# Substitutions in a minibinder against Avd

The target was the diversity-generating retroelement protein Avd from Synechococcales, or possibly one domain of it.

Target sequence: MPILEATLELIRWFIPILHRLPRQHRFGLGDRLITNLYELMEQLALARFQREKLPILEPLAGRLHLIQLQTRLLHEFSLIDLRRYEHASRLIATIGRQHSGWLAQQRRPAAVPCPQP

Starting binder sequence: SKFDELFDKILKVMKKLYKAMSKGDLDEDFIEKNLKELAKLEKELEENYSKDKKDYFDLLISQVDDLKRIIKKEMKKSKKKKKKKKKKK

A model of the two together, with the target as the first chain:
Amino acid sequence: MPILEATLELIRWFIPILHRLPRQHRFGLGDRLITNLYELMEQLALARFQREKLPILEPLAGRLHLIQLQTRLLHEFSLIDLRRYEHASRLIATIGRQHSGWLAQQRRPAAVPCPQP
Amino acid sequence: SKFDELFDKILKVMKKLYKAMSKGDLDEDFIEKNLKELAKLEKELEENYSKDKKDYFDLLISQVDDLKRIIKKEMKKSKKKKKKKKKKK
Repeated sequence: MPILEATLELIRWFIPILHRLPRQHRFGLGDRLITNLYELMEQLALARFQREKLPILEPLAGRLHLIQLQTRLLHEFSLIDLRRYEHASRLIATIGRQHSGWLAQQRRPAAVPCPQP
Repeated sequence: SKFDELFDKILKVMKKLYKAMSKGDLDEDFIEKNLKELAKLEKELEENYSKDKKDYFDLLISQVDDLKRIIKKEMKKSKKKKKKKKKKK
């Protein structure tokens, strides 16, 4: 699934960055961010196998917002530069679009092309 | 919005505090002054959030609490080192 692949790419990209954070950020902001990323991946993987996907998918919008906020905090605290911040933001945005598309698909009336917003 | 303004102000104070803690010599007066400002801003933020901002509020408060814990630990280390200067440590 593209959303799982995008999420794994973001995690793989973040791991060496978070590992190299100064001590005072590694075990606080860093640990909080990587935990949120793993929770996101786990819930997306779980949603693949659930009959009712909305209860799993709907809370993930908030988790994605928190991941973006934590990424912004890394930049605000001068722990990543602008280039890394923009790259992470693009990856998070890609996941967000795929998540929104999945939500929209699950909310549509069954087997009918949606003719309206 | 008032919430967004307070949110950004808190981030600026947090940035100043993290920067102050990265220095070899901790400026205790600067840190205490900014902790008081942070506490004031937290209270104002709590008074100005709505249900749709709850996740943002909760995350920011958790980050402030982490910073306070880190500051408390580092200030104790700084005082301990000053008391042990006779022992060359």

All structures and binding changes here were predicted by computer for each variant, not measured.

## Along the binder's first and third helices

Candidate 1 carried L11->F + L59->Q, in binder helices 1 and 3 respectively. Neither leucine had known contacts, because the parent, here the starting design, could not be placed reliably on Avd. The variant was predicted to be a weaker binder than the parent. Its placement was also uncertain, so it was set aside.

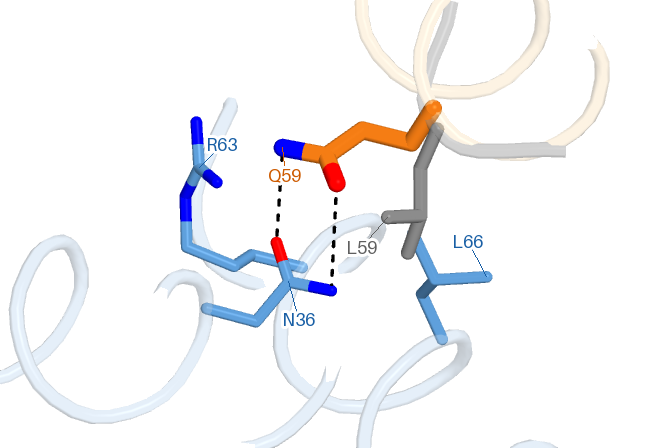
L59->Q near target N36, R63 and L66, with the parent overlaid on the variant's pose, the old side chain gray, the new one orange and target residues blue. Here and below, any dashes link polar atoms that lie close in one sampled model; the text counts only contacts that most of the models share.

Candidate 2 combined K15->Y in helix 1 with L59->M, again replacing residues with no established partners. Relative to the parent, predicted binding deteriorated. Methionine kept position 59 hydrophobic, but no dependable interface emerged.

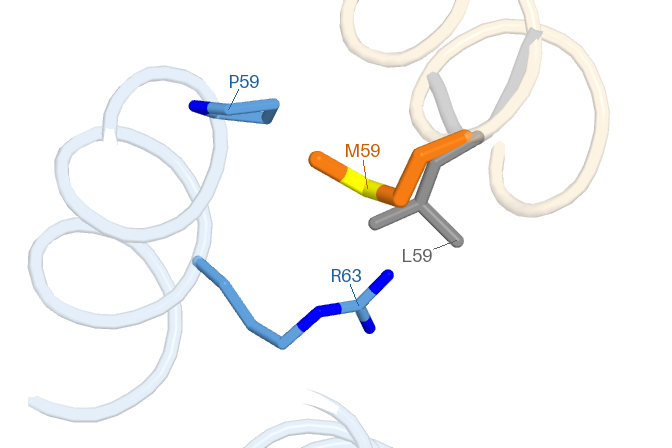
L59->M near target P59 and R63, with the parent overlaid on the variant's pose.

Candidate 3, D66->K, reversed a charge in helix 3 whose contacts were unknown. As a result, computed affinity decreased. The reversal alone was responsible, though without a trustworthy pose no particular interaction could be blamed.

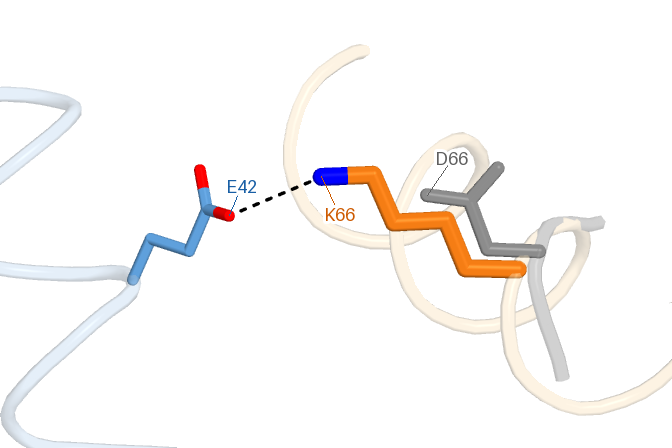
D66->K near target E42, with the parent overlaid on the variant's pose.

Candidate 4 paired Y18->I in helix 1 with L59->R, replacing an aromatic and an aliphatic residue of undefined contacts. The model suggested that the pair hindered recognition of Avd. The docking stayed too uncertain to say why.

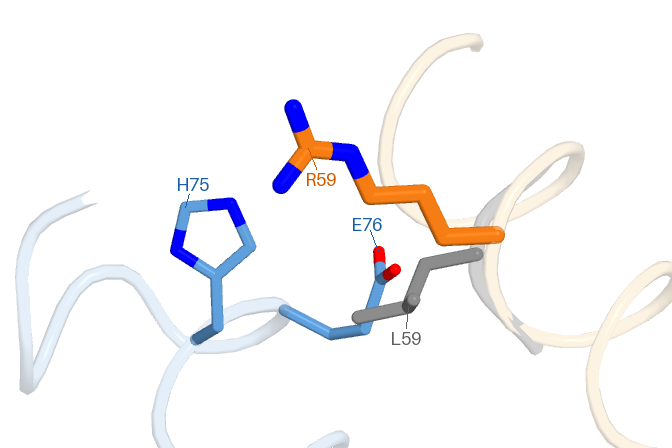
L59->R near target H75 and E76, with the parent overlaid on the variant's pose.

Candidate 5, Y18->H + Q63->R, changed the same tyrosine and a helix 3 glutamine, neither with an assigned partner. Set against the parent, it was a weaker predicted binder. The smaller ring and added positive charge left the binding site unresolved.

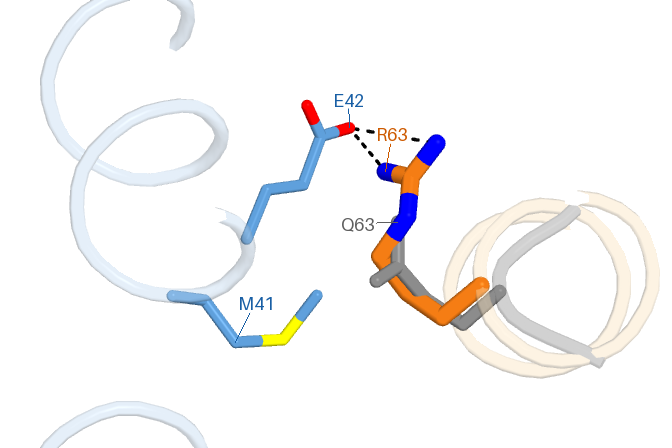
Q63->R near target M41 and E42, with the parent overlaid on the variant's pose.

Candidate 6 was Y18->T + S62->E; the helix 3 serine likewise had no known contacts. Modelled binding deteriorated, and no credible pose appeared. Every replacement of Y18 so far had lost ground, but always alongside another substitution.

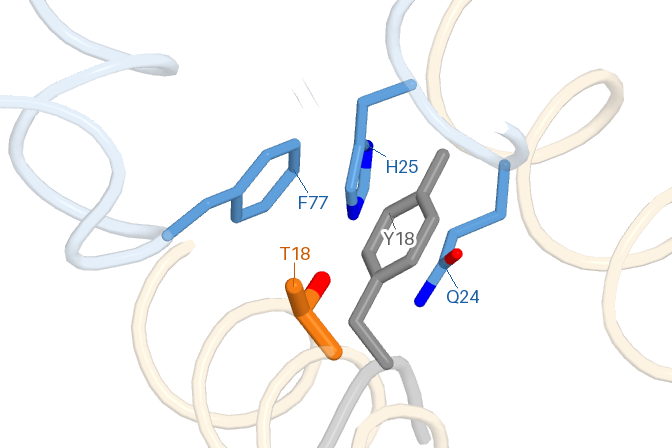
Y18->T with target Q24, H25 and F77.

Candidate 7, F7->Y + D66->N, added a hydroxyl in helix 1 and removed a charge in helix 3, at positions with unresolved contacts. Expected affinity decreased as a result. The structure was too doubtful to explain the loss.

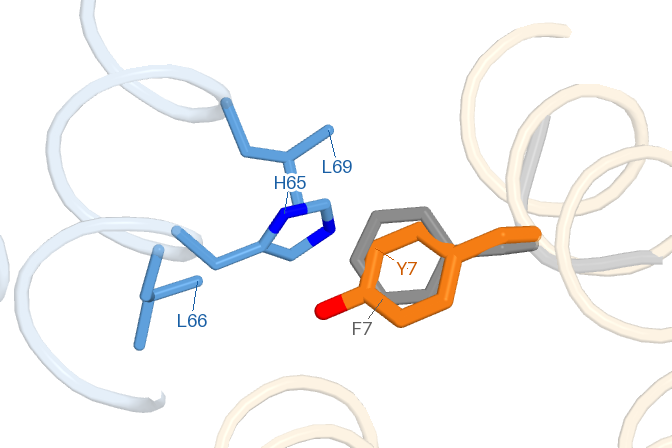
F7->Y near target H65, L66 and L69, with the parent overlaid on the variant's pose.

Candidate 8 tested L11->M alone, exchanging a branched side chain of unknown contacts for a flexible one. The model suggested that this hindered recognition. The binder still lacked a settled position, so the parent was kept.

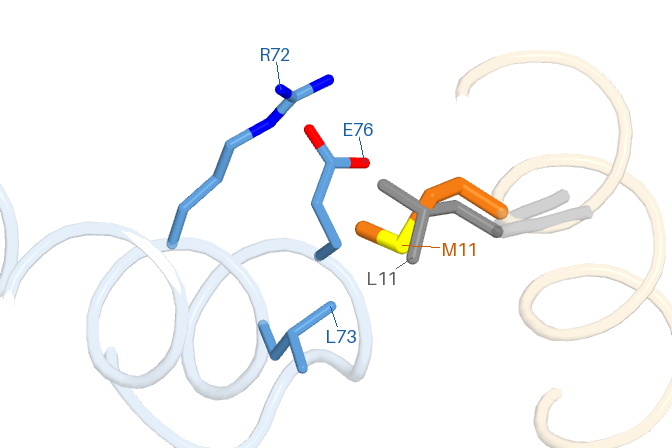
L11->M with target R72, L73 and E76.

## Binder positions 62 and 63

Candidate 9, S62->A + Q63->E, replaced two polar neighbours in helix 3 that had no defined partners. The variant was predicted to be a stronger binder than the parent, and it became the new parent.

A definite pose now appeared. Binder A62 rested against target R32, while binder E63 formed a salt bridge with that arginine and lay against target L29 and L73. Glutamate can pair its charged tip with arginine while its methylene groups meet hydrophobic surface, and alanine favors helix formation. Either could have helped, since neither substitution was tested alone.

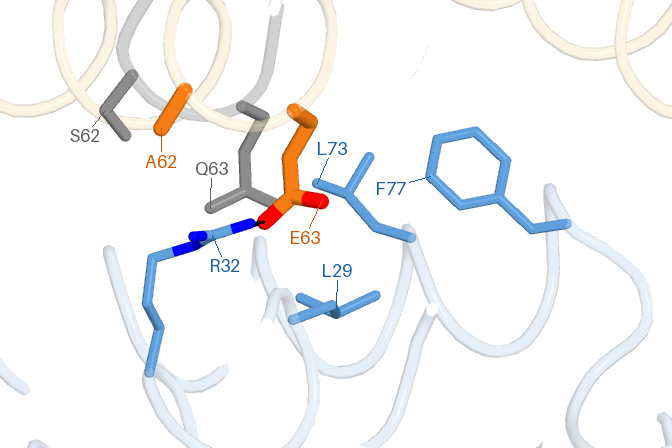
S62->A + Q63->E with target L29, R32, L73 and F77.

Candidate 10, E63->K, reversed the charge of the glutamate that touched target L29 and L73 and paired with R32. Predicted binding deteriorated sharply, and the reliable pose vanished. Lysine probably replaced attraction to R32 with repulsion, a reading consistent with the earlier loss when arginine occupied this position.

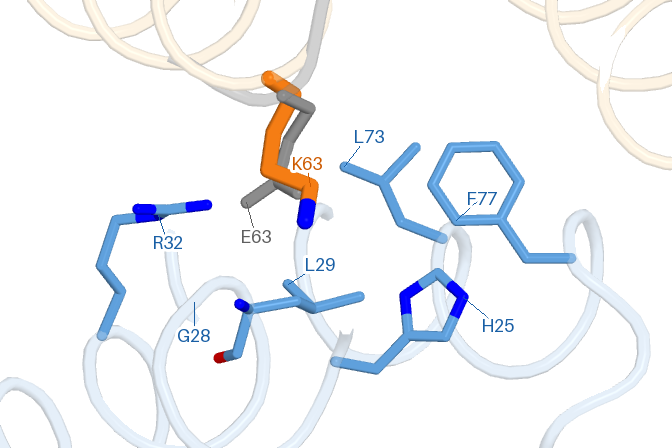
E63->K near target L29, R32 and L73, with the variant overlaid on the parent's pose.

## The binder helices facing target residues 66 to 77

Candidate 11, L11->V, shortened a helix 1 side chain that lay against target L73. As a result, computed affinity increased greatly, and this variant became the parent.

Binder V11 touched both L73 and E76 of the target, and binder Y56, in helix 3, gained a contact with target L69. The compact side chain may have let the helices seat more closely. That would fit the losses with phenylalanine and methionine here, although those were tested on the starting design.

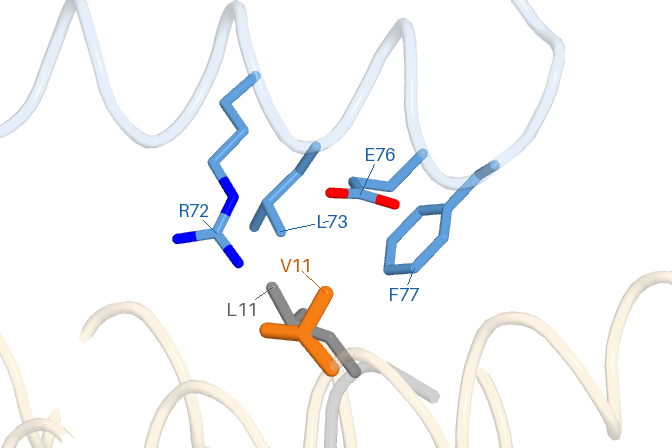
L11->V with target R72, L73, E76 and F77.

Candidate 12 was M14->F + D55->Q. In the parent, M14 of helix 1 leaned on target F77, and D55 of helix 3 on target L66. The model suggested that the pair severely hindered recognition, so it was dropped.

Binder F14 reached target L73 as well as F77, and binder Q55 hydrogen-bonded to target R63 instead of touching L66. Elsewhere, binder V11 lost target L73, binder Y18 lost target H25, and binder Y56 lost its hydrogen bond to target H65. The rigid ring may have crowded its neighbours, or the glutamine may have shifted helix 3. New local contacts evidently did not make up for the wider disruption.

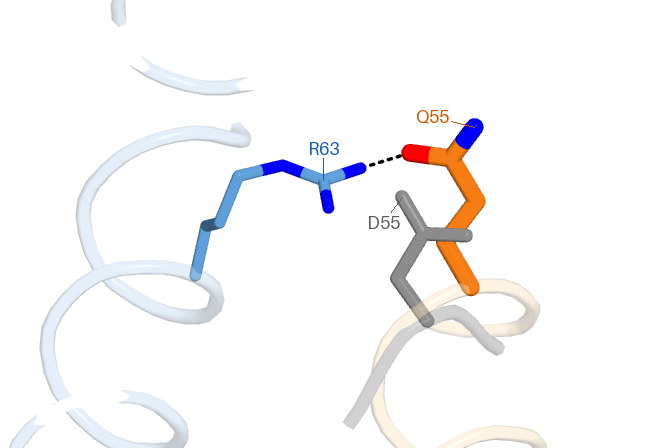
D55->Q with target R63, with the parent overlaid on the variant's pose.

## The binder's middle and the surface around target R32

Candidate 13, A62->S + E63->D, altered two residues that met target R32; the glutamate supplied a salt bridge and also touched target L29. The variant was a far weaker predicted binder than the parent, with no dependable pose. Aspartate kept the charge but may have been too short, and serine restored a polar group where a methyl had rested. Their effects could not be separated.

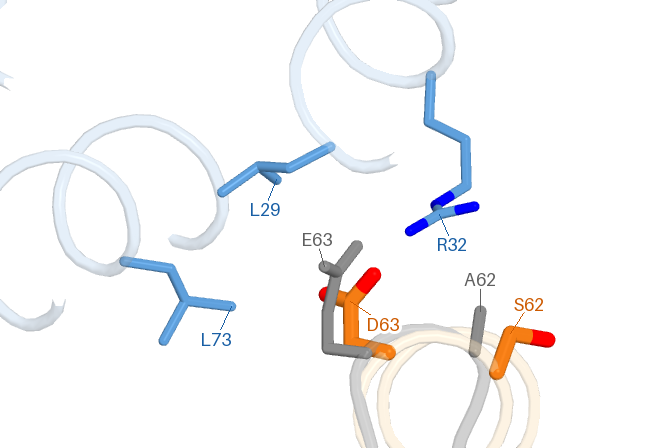
A62->S + E63->D near target L29, R32 and L73, with the variant overlaid on the parent's pose.

Candidate 14 was V11->E + L59->K. The valine had contacted target L73 and E76, and the leucine target L66 and Q70. Modelled binding deteriorated steeply, and the placement became uncertain. Both substitutions put charges against target leucines, which was probably costly, and binder E11 may also have been repelled by target E76.

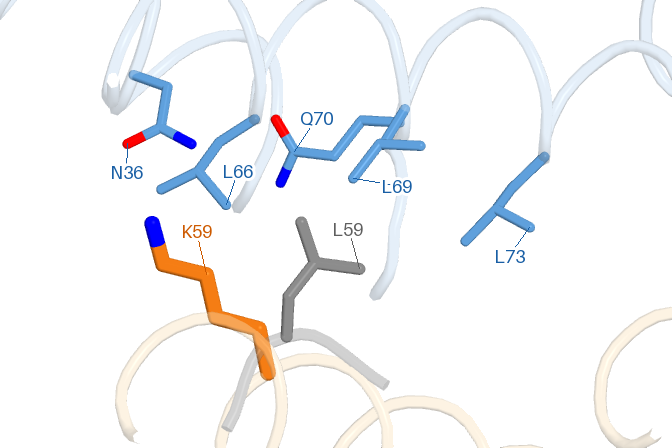
L59->K near target L66, L69, Q70 and L73, with the variant overlaid on the parent's pose.

## The end of the binder's first helix

Candidate 15, S22->R, lengthened a helix 1 residue that had no consistent contact with Avd. Expected affinity held at about the parent's level, and the substitution was not carried forward. Binder R22 hydrogen-bonded to target S78 and to the backbone of target F77. Such bonds, if exposed, compete with water and restrain a flexible side chain, which may explain the absence of a net gain.

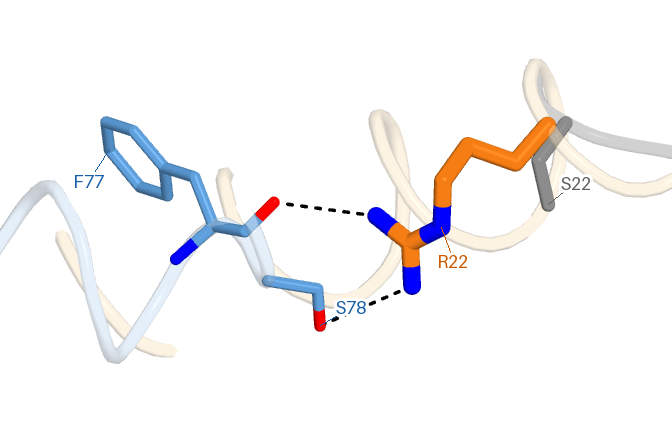
S22->R with target F77 and S78.

Candidate 16 combined Y18->L + D66->F. The tyrosine had rested on target H25 and F77, and the aspartate had formed a salt bridge with target R32. The model suggested that the pair badly hindered recognition, and no reliable pose remained. Losing aromatic packing, the charge pair or both could account for this, in keeping with the earlier losses at these positions.

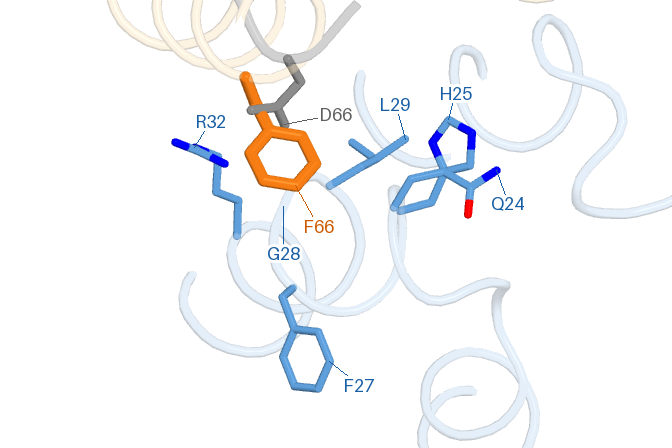
D66->F near target Q24, H25, G28, L29 and R32.

## What Avd wants from a binder

The best design was candidate 11, carrying L11->V + S62->A + Q63->E. It was predicted to bind far better than the starting design, through a confidently modelled interface.

Final binder sequence: SKFDELFDKIVKVMKKLYKAMSKGDLDEDFIEKNLKELAKLEKELEENYSKDKKDYFDLLIAEVDDLKRIIKKEMKKSKKKKKKKKKKK

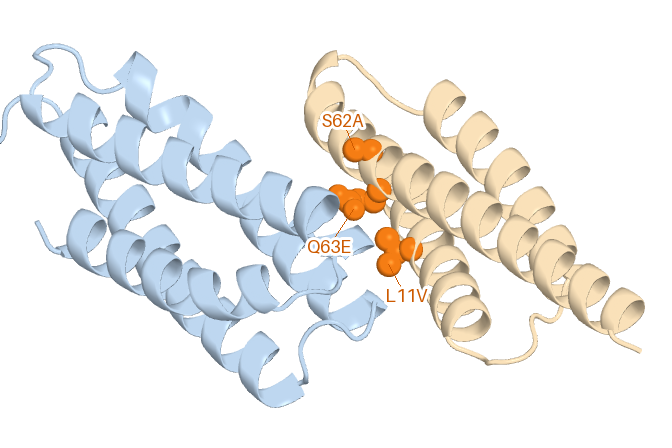
The final complex, with the target pale blue, the binder pale orange and side chains that differ from the start as orange spheres.

The predictions favored two binder helices presenting hydrophobic side chains bordered by complementary charges. In helix 1, a compact, nonpolar V11 suited target L73 and E76, while M14 and aromatic Y18 covered target F77, with Y18 also meeting H25. Binder F7 touched target L69, and binder D8 and K15 formed salt bridges with target R72 and E76 respectively, though these contacts were never tested in isolation.

In helix 3, the predictions favored acidic E63 and D66 around target R32, with a small A62 alongside. Hydrophobic binder L59 lay on target L66 and Q70, and binder D55 also touched L66. Binder Y56 packed against target H65, L66 and L69 and hydrogen-bonded to H65, while binder I70 met target Q24.

The clearest things to avoid were positive charge at binder positions 63 and 66 and a longer side chain at 11. Paired substitutions also argued, less directly, against charges at 11 or 59, a bulky ring at 14, a shorter acid at 63, and replacing Y18. Extra hydrogen bonds from position 22 brought no clear predicted benefit.